# Designing a minibinder against a Frankiaceae SseB domain protein

The target is an SseB protein N-terminal domain-containing protein from Frankiaceae.

Target sequence: MERELLTPSGQGDRGDADETLRAALVSRDEPAVAAALAGARVFVAIEARLVETDGDTGAEKTSEMVLVTLRVPSGATAIPAFSSVEALARWRRAARPVPVPGRLLGAEAVRAGHRAIVLDIAGPVMATIDGDLLRQLAAA

Starting binder: DDYDDLFNIEEIKLAKITVEYNGKILTFLFTTEEEDGETEYRFLGILVRYADEDEYIEFIFAQTPEEALELVNQ

The two are predicted to dock like this:
């Protein structure tokens, strides 16, 4: 029942960063960030782009959704994630903040073959979770 | 910082199927990939919102639609 209160699910989720995750980010300790991420709610960037509208109402009739990802010059990919709605907005204001459990994000990153999760790429404190930390997150 | 100058932004096109379930709108999302003139689909997860609201409650990454539904029902 408490998970279905009038406020967003979780601890009154208004899009603020998970407190343990925020503290880990400030410490710049990537193992601590990965550990906190396993129990945190974060945000991913999913955008809806209009492909066709209903001419009568202007309502969206056909839409295309995209998942935003990152590619480095080497060809490897990463999935961007955000500790807060504000952190996402700093980077892509048009992206809708979509909350996701951090451990599920880790499992998806590994399954999709991403090299890393890049948390808060637009700041204020960015973290990169890769290698063994990413695999550990995915197994949590 | 260092990484934001090194990244190119890419977008993965998603296919979707939307249903109503117990006052919620569930949007099942699949990544799409074009290969040799054919579209390949991989299940990504379920985007969840209340039917009378515009904000998403949660996105549940999962390997299968069945697994995603189990997580929604918790």
């Amino acid at each position: 029942m408490e998970r279905e209160l009038l406020t967003p699910s979780g601890q009154g989720d208004r899009g603020d960063a998970d407190e343990t995750l925020r503290a880990a980010l400030v410490s710049r300790d990537e193992p601590a960030v990965a550990a906190a991420l396993a129990g945190a709610r974060v945000f991913v960037a999913i955008e809806a782009r209009l492909v066709e509208t209903d001419g009568d109402t202007g309502a969206e009739k056909t839409s295309e959704m995209v998942l935003v990802t990152l590619r480095v010059p080497s060809g490897a990919t990463a999935i961007p994630a955000f500790s807060s709605v504000e952190a996402l907005a700093r980077w892509r204001r048009a992206a809708r903040p979509v909350p996701v459990p951090g451990r599920l994000l880790g499992a998806e990153a590994v399954r999709a073959g991403h090299r890393a999760i890049v948390l808060d790429i637009a700041g204020p404190v960015m973290a990169t979770i890769d290698g063994d930390l990413l695999r550990q997150l995915a197994a949590a | 910082d260092d990484y934001d100058d090194l990244f190119n932004i890419e977008e993965i096109k998603l296919a979707k199927i939307t249903v109503e379930y117990n006052g919620k709108i569930l949007t099942f999302l699949f990544t799409t990939e074009e290969e040799d003139g054919e579209t390949e689909y991989r299940f990504l997860g379920i985007l969840v919102r209340y039917a009378d609201e515009d904000e998403y409650i949660e996105f549940i990454f999962a390997q299968t639609p069945e697994e995603a539904l189990e997580l929604v029902n918790q």

Every structure and outcome described here is a computed prediction, and none comes from a binding measurement.

## The binder's first strand and the patch around target L104

What happens when the binder takes L to Q at position 14 and E to S at position 55?

Result: The pair is predicted to be strongly deleterious, with no reliable binding pose. In the starting design, first-strand L14 makes a backbone hydrogen bond to target M65 and nestles against M65, V66 and L67, while loop residue E55 only grazes target R96. Polar glutamine may suit that hydrophobic patch poorly, but neither substitution is isolated.

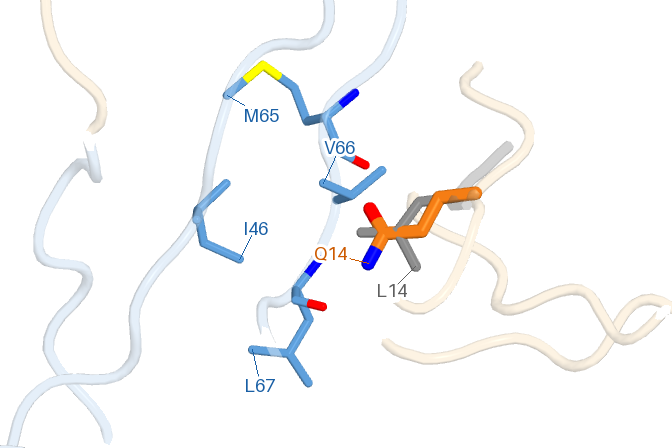
Binder L to Q at position 14 beside target M65, V66 and L67, with the old side chain gray, the new one orange and target residues blue. Only one of the repeated predictions is pictured each time, with dashes for its possible hydrogen bonds; the text goes by what most predictions agree on, which may be fewer bonds.

How does E to Y at position 10, in the same strand, fare?

Result: The modelled interface deteriorates. Binder Y10 keeps the backbone pairing with target T69 and still touches R71, but loses the salt bridge to it. The bulky ring may fit poorly; the lost charge need not be the cause.

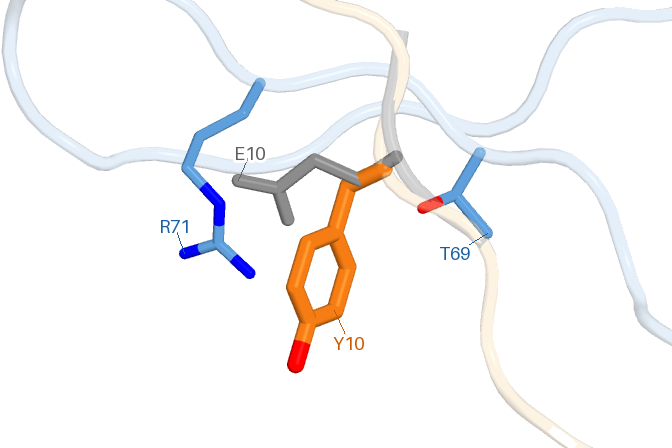
Binder E to Y at position 10, with target T69 and R71.

What follows from L to I at position 14 with E to Q at position 55?

Result: This variant is predicted to destabilize the complex greatly, and its placement is uncertain. Isoleucine is hydrophobic but branches nearer the backbone, which could spoil the fit against target M65 to L67. The loop substitution could also be responsible.

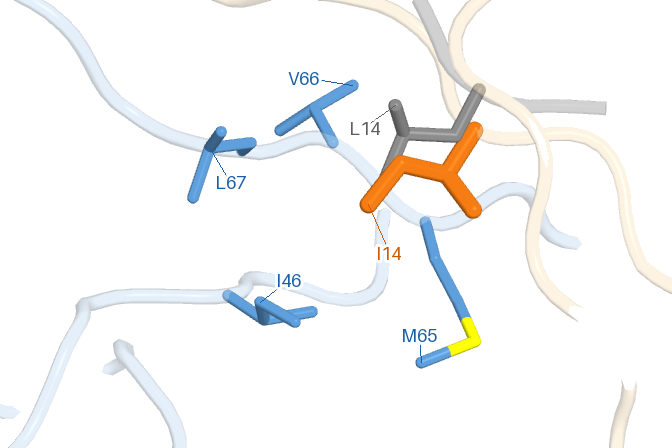
Binder L to I at position 14, with target I46, M65, V66 and L67.

What does F to W at position 61, in the fourth strand, do?

Result: The modelled interface deteriorates sharply, leaving no dependable pose. Binder F61 sits among target V44, V100, L104, L105 and E108, a largely hydrophobic pocket that may be too tight for tryptophan.

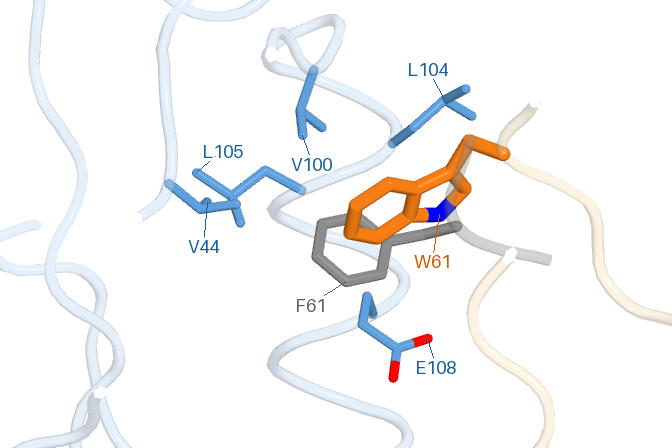
Binder F to W at position 61, with target V44, V100, L104, L105 and E108.

How does the binder respond to L to V at position 14 plus D to G at position 54?

Result: A large destabilization is predicted, with no trustworthy arrangement of the chains. Valine has less reach toward target M65 to L67. Glycine may loosen the loop where binder D54 makes a backbone hydrogen bond to target R96. Either could contribute.

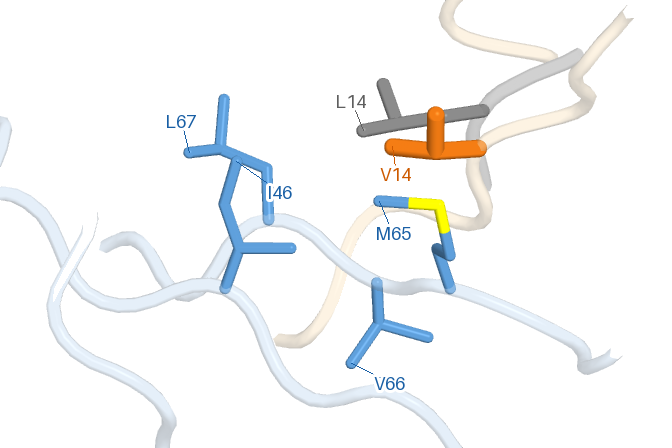
Binder L to V at position 14, with target I46, M65, V66 and L67.

What is the effect of E to R at position 10?

Result: It is predicted to be highly deleterious, and the binder finds no convincing pose. The salt bridge to target R71 would give way to adjacent positive charges, so repulsion is a likely cause.

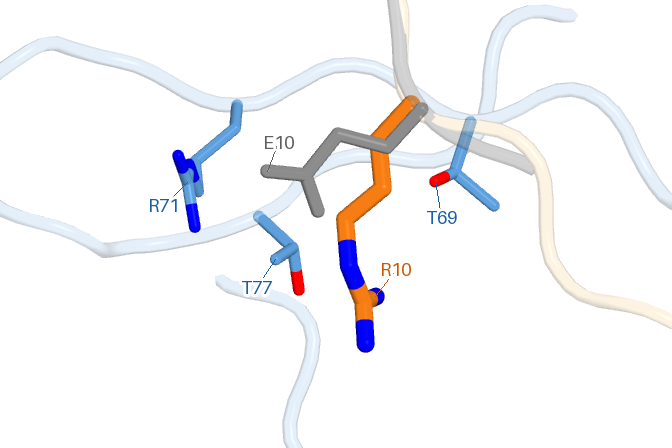
Binder E to R at position 10, with target T69, R71 and T77.

## The surface near target E108 and P101

What comes of L to H at position 44, in the third strand?

Result: The complex is predicted to be far less stable, with its geometry unresolved. Binder L44 lies against target E108. Leucine can cover the carbon stretch of a glutamate side chain, which a rigid, polar histidine ring may do less well.

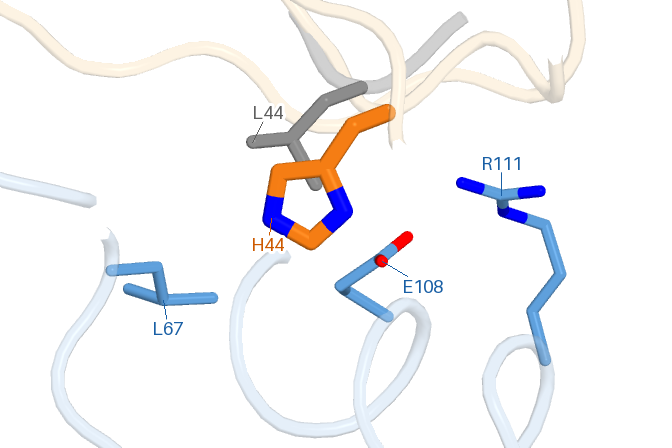
Binder L to H at position 44, with target L67, E108 and R111.

How does E to M at position 58, in the fourth strand, turn out?

Result: The substitution is predicted to stabilize the complex, and this variant replaces the starting design as the running best. Both side chains rest on target P101, but nonpolar methionine plausibly suits the proline ring better than a charged glutamate. The gain comes despite binder L47 slipping away from target V98.

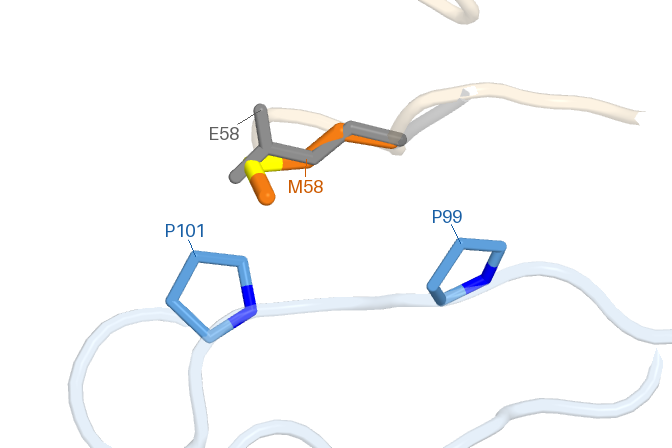
Binder E to M at position 58, with target P99 and P101.

## The binder's first helix and first strand

With M58 in place, what does Y to L at position 3 do?

Result: It is predicted to be neutral and is not kept. Binder Y3, in the first helix, touches target I121 and A122, whereas leucine makes no lasting contact. Elsewhere, binder I57 meets target L6 and binder K16 leaves target M65. The tyrosine's contacts appear dispensable.

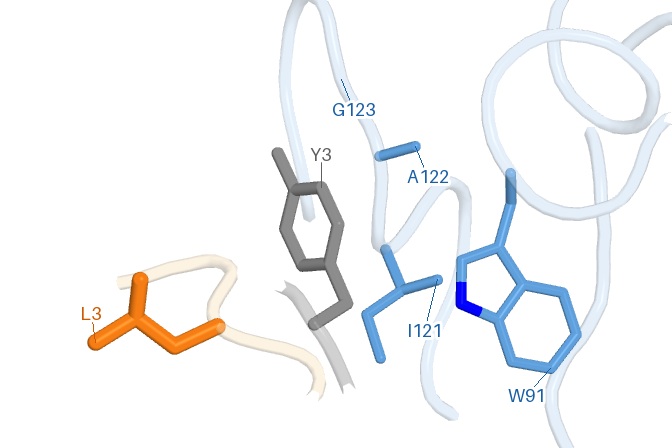
Binder Y to L at position 3, with target W91, I121, A122 and G123.

What about E to A at position 10?

Result: The modelled interface is about as good as before, so the running best stands. Alanine gives up the salt bridge and side-chain contact with target R71 but retains backbone pairing with T69. The bridge thus seems optional, suggesting that tyrosine and arginine suffer from the bulk or charge they add.

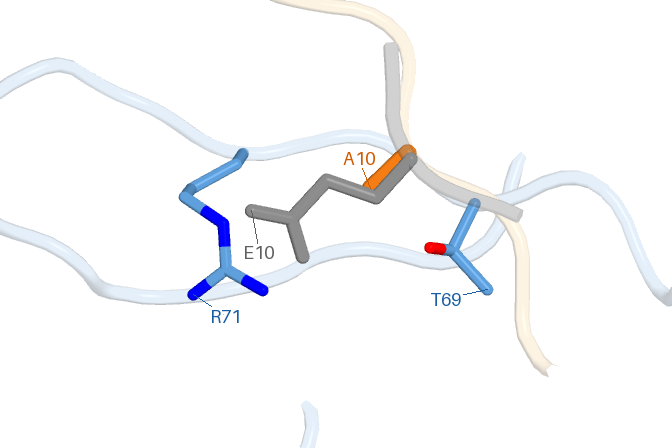
Binder E to A at position 10, with target T69 and R71.

## The surface around target M65, L67 and V100

What happens with L to R at position 47, in the third strand?

Result: This is predicted to destabilize the complex severely. Binder L47 only brushes target M65 and V98, but arginine brings a positive charge close to target R96. The binder shifts, and its F59 loses a backbone hydrogen bond to target P99 while its F61 leaves target V44. Repulsion may drive the displacement.

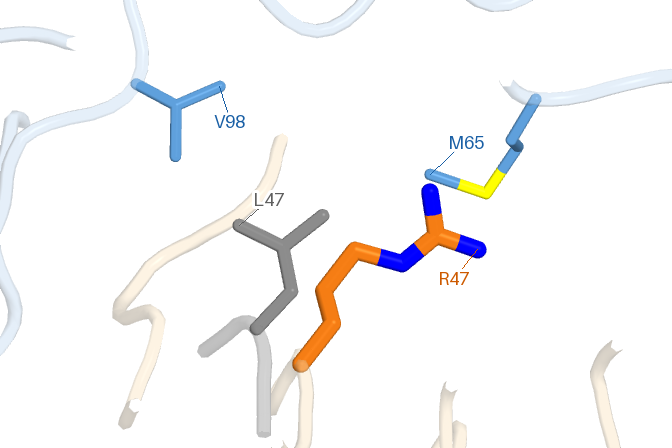
Binder L to R at position 47, with target M65 and V98.

How does F to H at position 61 compare with the running best?

Result: The modelled interface deteriorates greatly, and no pose is well supported. Histidine is smaller and more polar than phenylalanine, probably a poor match for target V44, V100, L104 and L105. Together with the tryptophan variant, this suggests the pocket selects for both size and hydrophobicity.

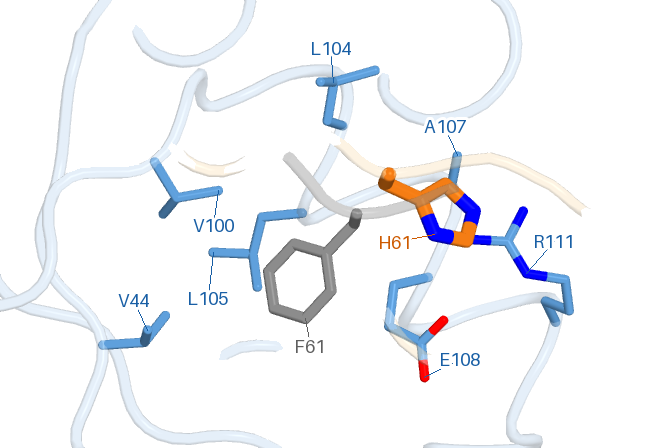
Binder F to H at position 61 near target V44, V100, L104 and L105, with the variant laid onto the earlier design's pose.

What do E to K at position 10 and E to L at position 55 do together?

Result: They are predicted to be very deleterious, leaving the binding mode uncertain. Lysine would put a positive charge beside target R71, as arginine does. That is a plausible cause, though the loop substitution near target R96 cannot be excluded.

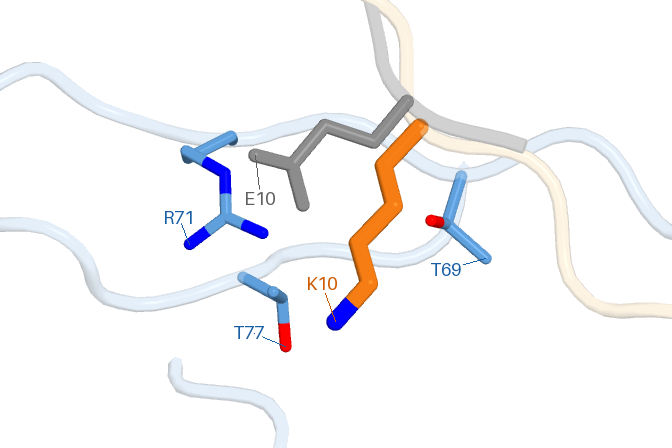
Binder E to K at position 10, with target T69, R71 and T77.

What is the outcome of L to E at position 29, in the second strand?

Result: A major loss of stability is predicted, with no credible docked structure. Binder L29 leans on target M65. Glutamate would place a charge against that nonpolar side chain and might also disturb the binder's own fold.

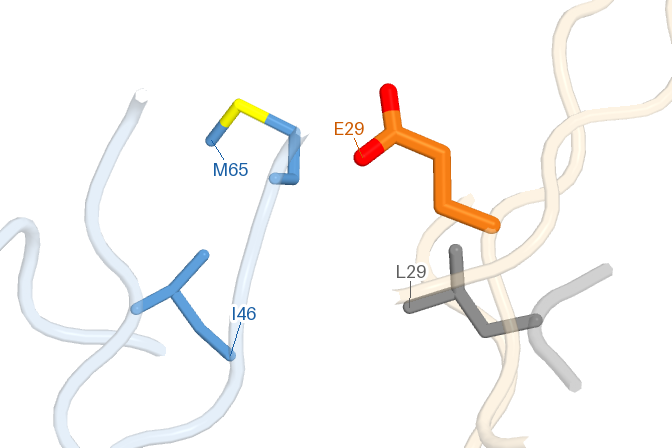
Binder L to E at position 29, with target I46 and M65.

How does Y to D at position 56 combine with F to W at position 61?

Result: The combination is predicted to destabilize the complex strongly. In the binder's loop, D56 trades tyrosine's packing against target R96 and V98 for a salt bridge to R96. Binder W61 touches target V100, L104 and E108 but misses V44 and L105. The pose moves, and binder F59 loses target I46 and its backbone bond to P99. Tryptophan is already deleterious alone, so the aspartate's own effect is unknown.

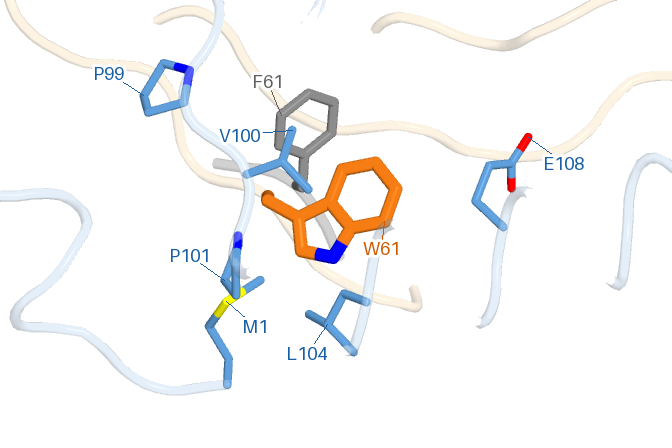
Binder F to W at position 61 near target V100, L104 and E108, with the old binder laid onto the new pose.

What does I to M at position 12, in the first strand, bring?

Result: It is predicted to be deleterious. Backbone pairing with target L67 survives, but binder L29 loses target M65 and binder F61 loses target V44. The local contacts do not explain this, although branched isoleucine generally favors a strand more than methionine does.

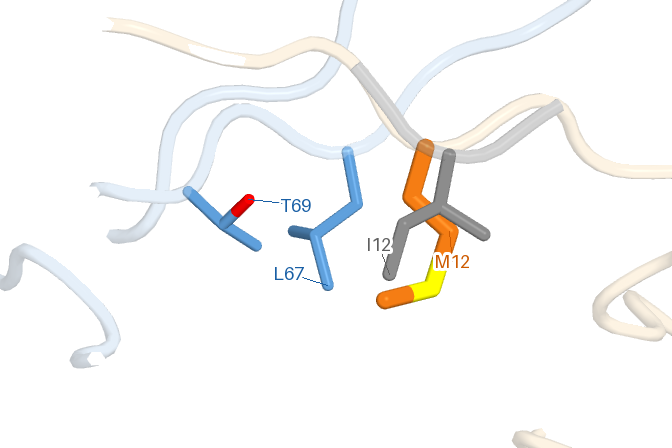
Binder I to M at position 12, with target L67 and T69.

What results from F to L at position 59 with Q to E at position 63?

Result: The modelled interface improves, and both substitutions enter the running best. In the fourth strand, binder L59 keeps target V98 and the backbone bond to P99, while exchanging I46 for V100. Loop residue E63 lies against target R111, as glutamine does, and may add electrostatic attraction, though no salt bridge appears. Binder R42 gains target A112, and binder L29 loses target M65. The benefit cannot be assigned to either substitution alone.

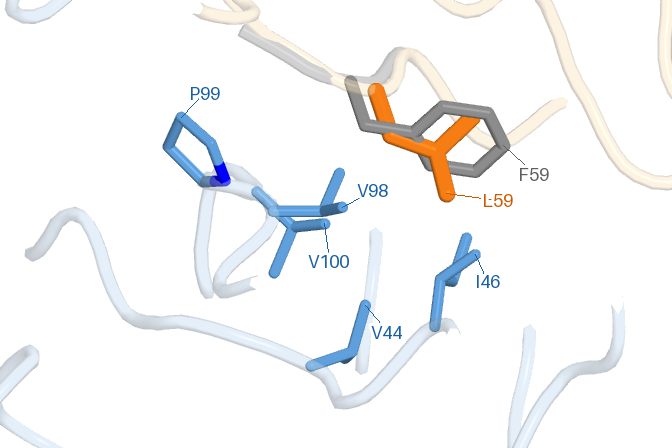
Binder F to L at position 59, with target V44, I46, V98, P99 and V100.

## The whole interface

The overall best carries E to M at position 58, F to L at position 59 and Q to E at position 63. Its interface is modelled with confidence, and it is predicted to be far better than the starting design.

Final binder: DDYDDLFNIEEIKLAKITVEYNGKILTFLFTTEEEDGETEYRFLGILVRYADEDEYIMLIFAETPEEALELVNQ

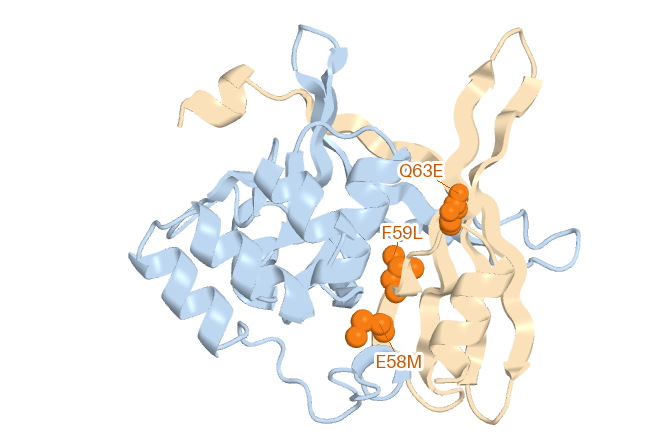
The final complex, with the target pale blue, the binder pale orange and side chains that differ from the start as orange spheres.

The predictions favor a binder whose positions 8, 10, 12 and 14 pair through the backbone with target R71, T69, L67 and M65, while position 59 bonds to P99. Isoleucine is preferred to methionine at 12. Leucine is the cautious choice at 14, though it is only ever replaced alongside a loop residue. Position 10 accepts glutamate or alanine, and position 3 accepts tyrosine or leucine.

Nonpolar side chains are favored across much of the remaining surface: phenylalanine at binder position 61 for the pocket around target L104, methionine at 58 against P101, and leucine at 29, 44 and 47. Leucine at 59 and glutamate at 63 are supported as a pair.

The models argue against positive charge facing target R71 or R96, tyrosine at binder position 10, glutamate at 29, histidine at 44, and either tryptophan or histidine at 61.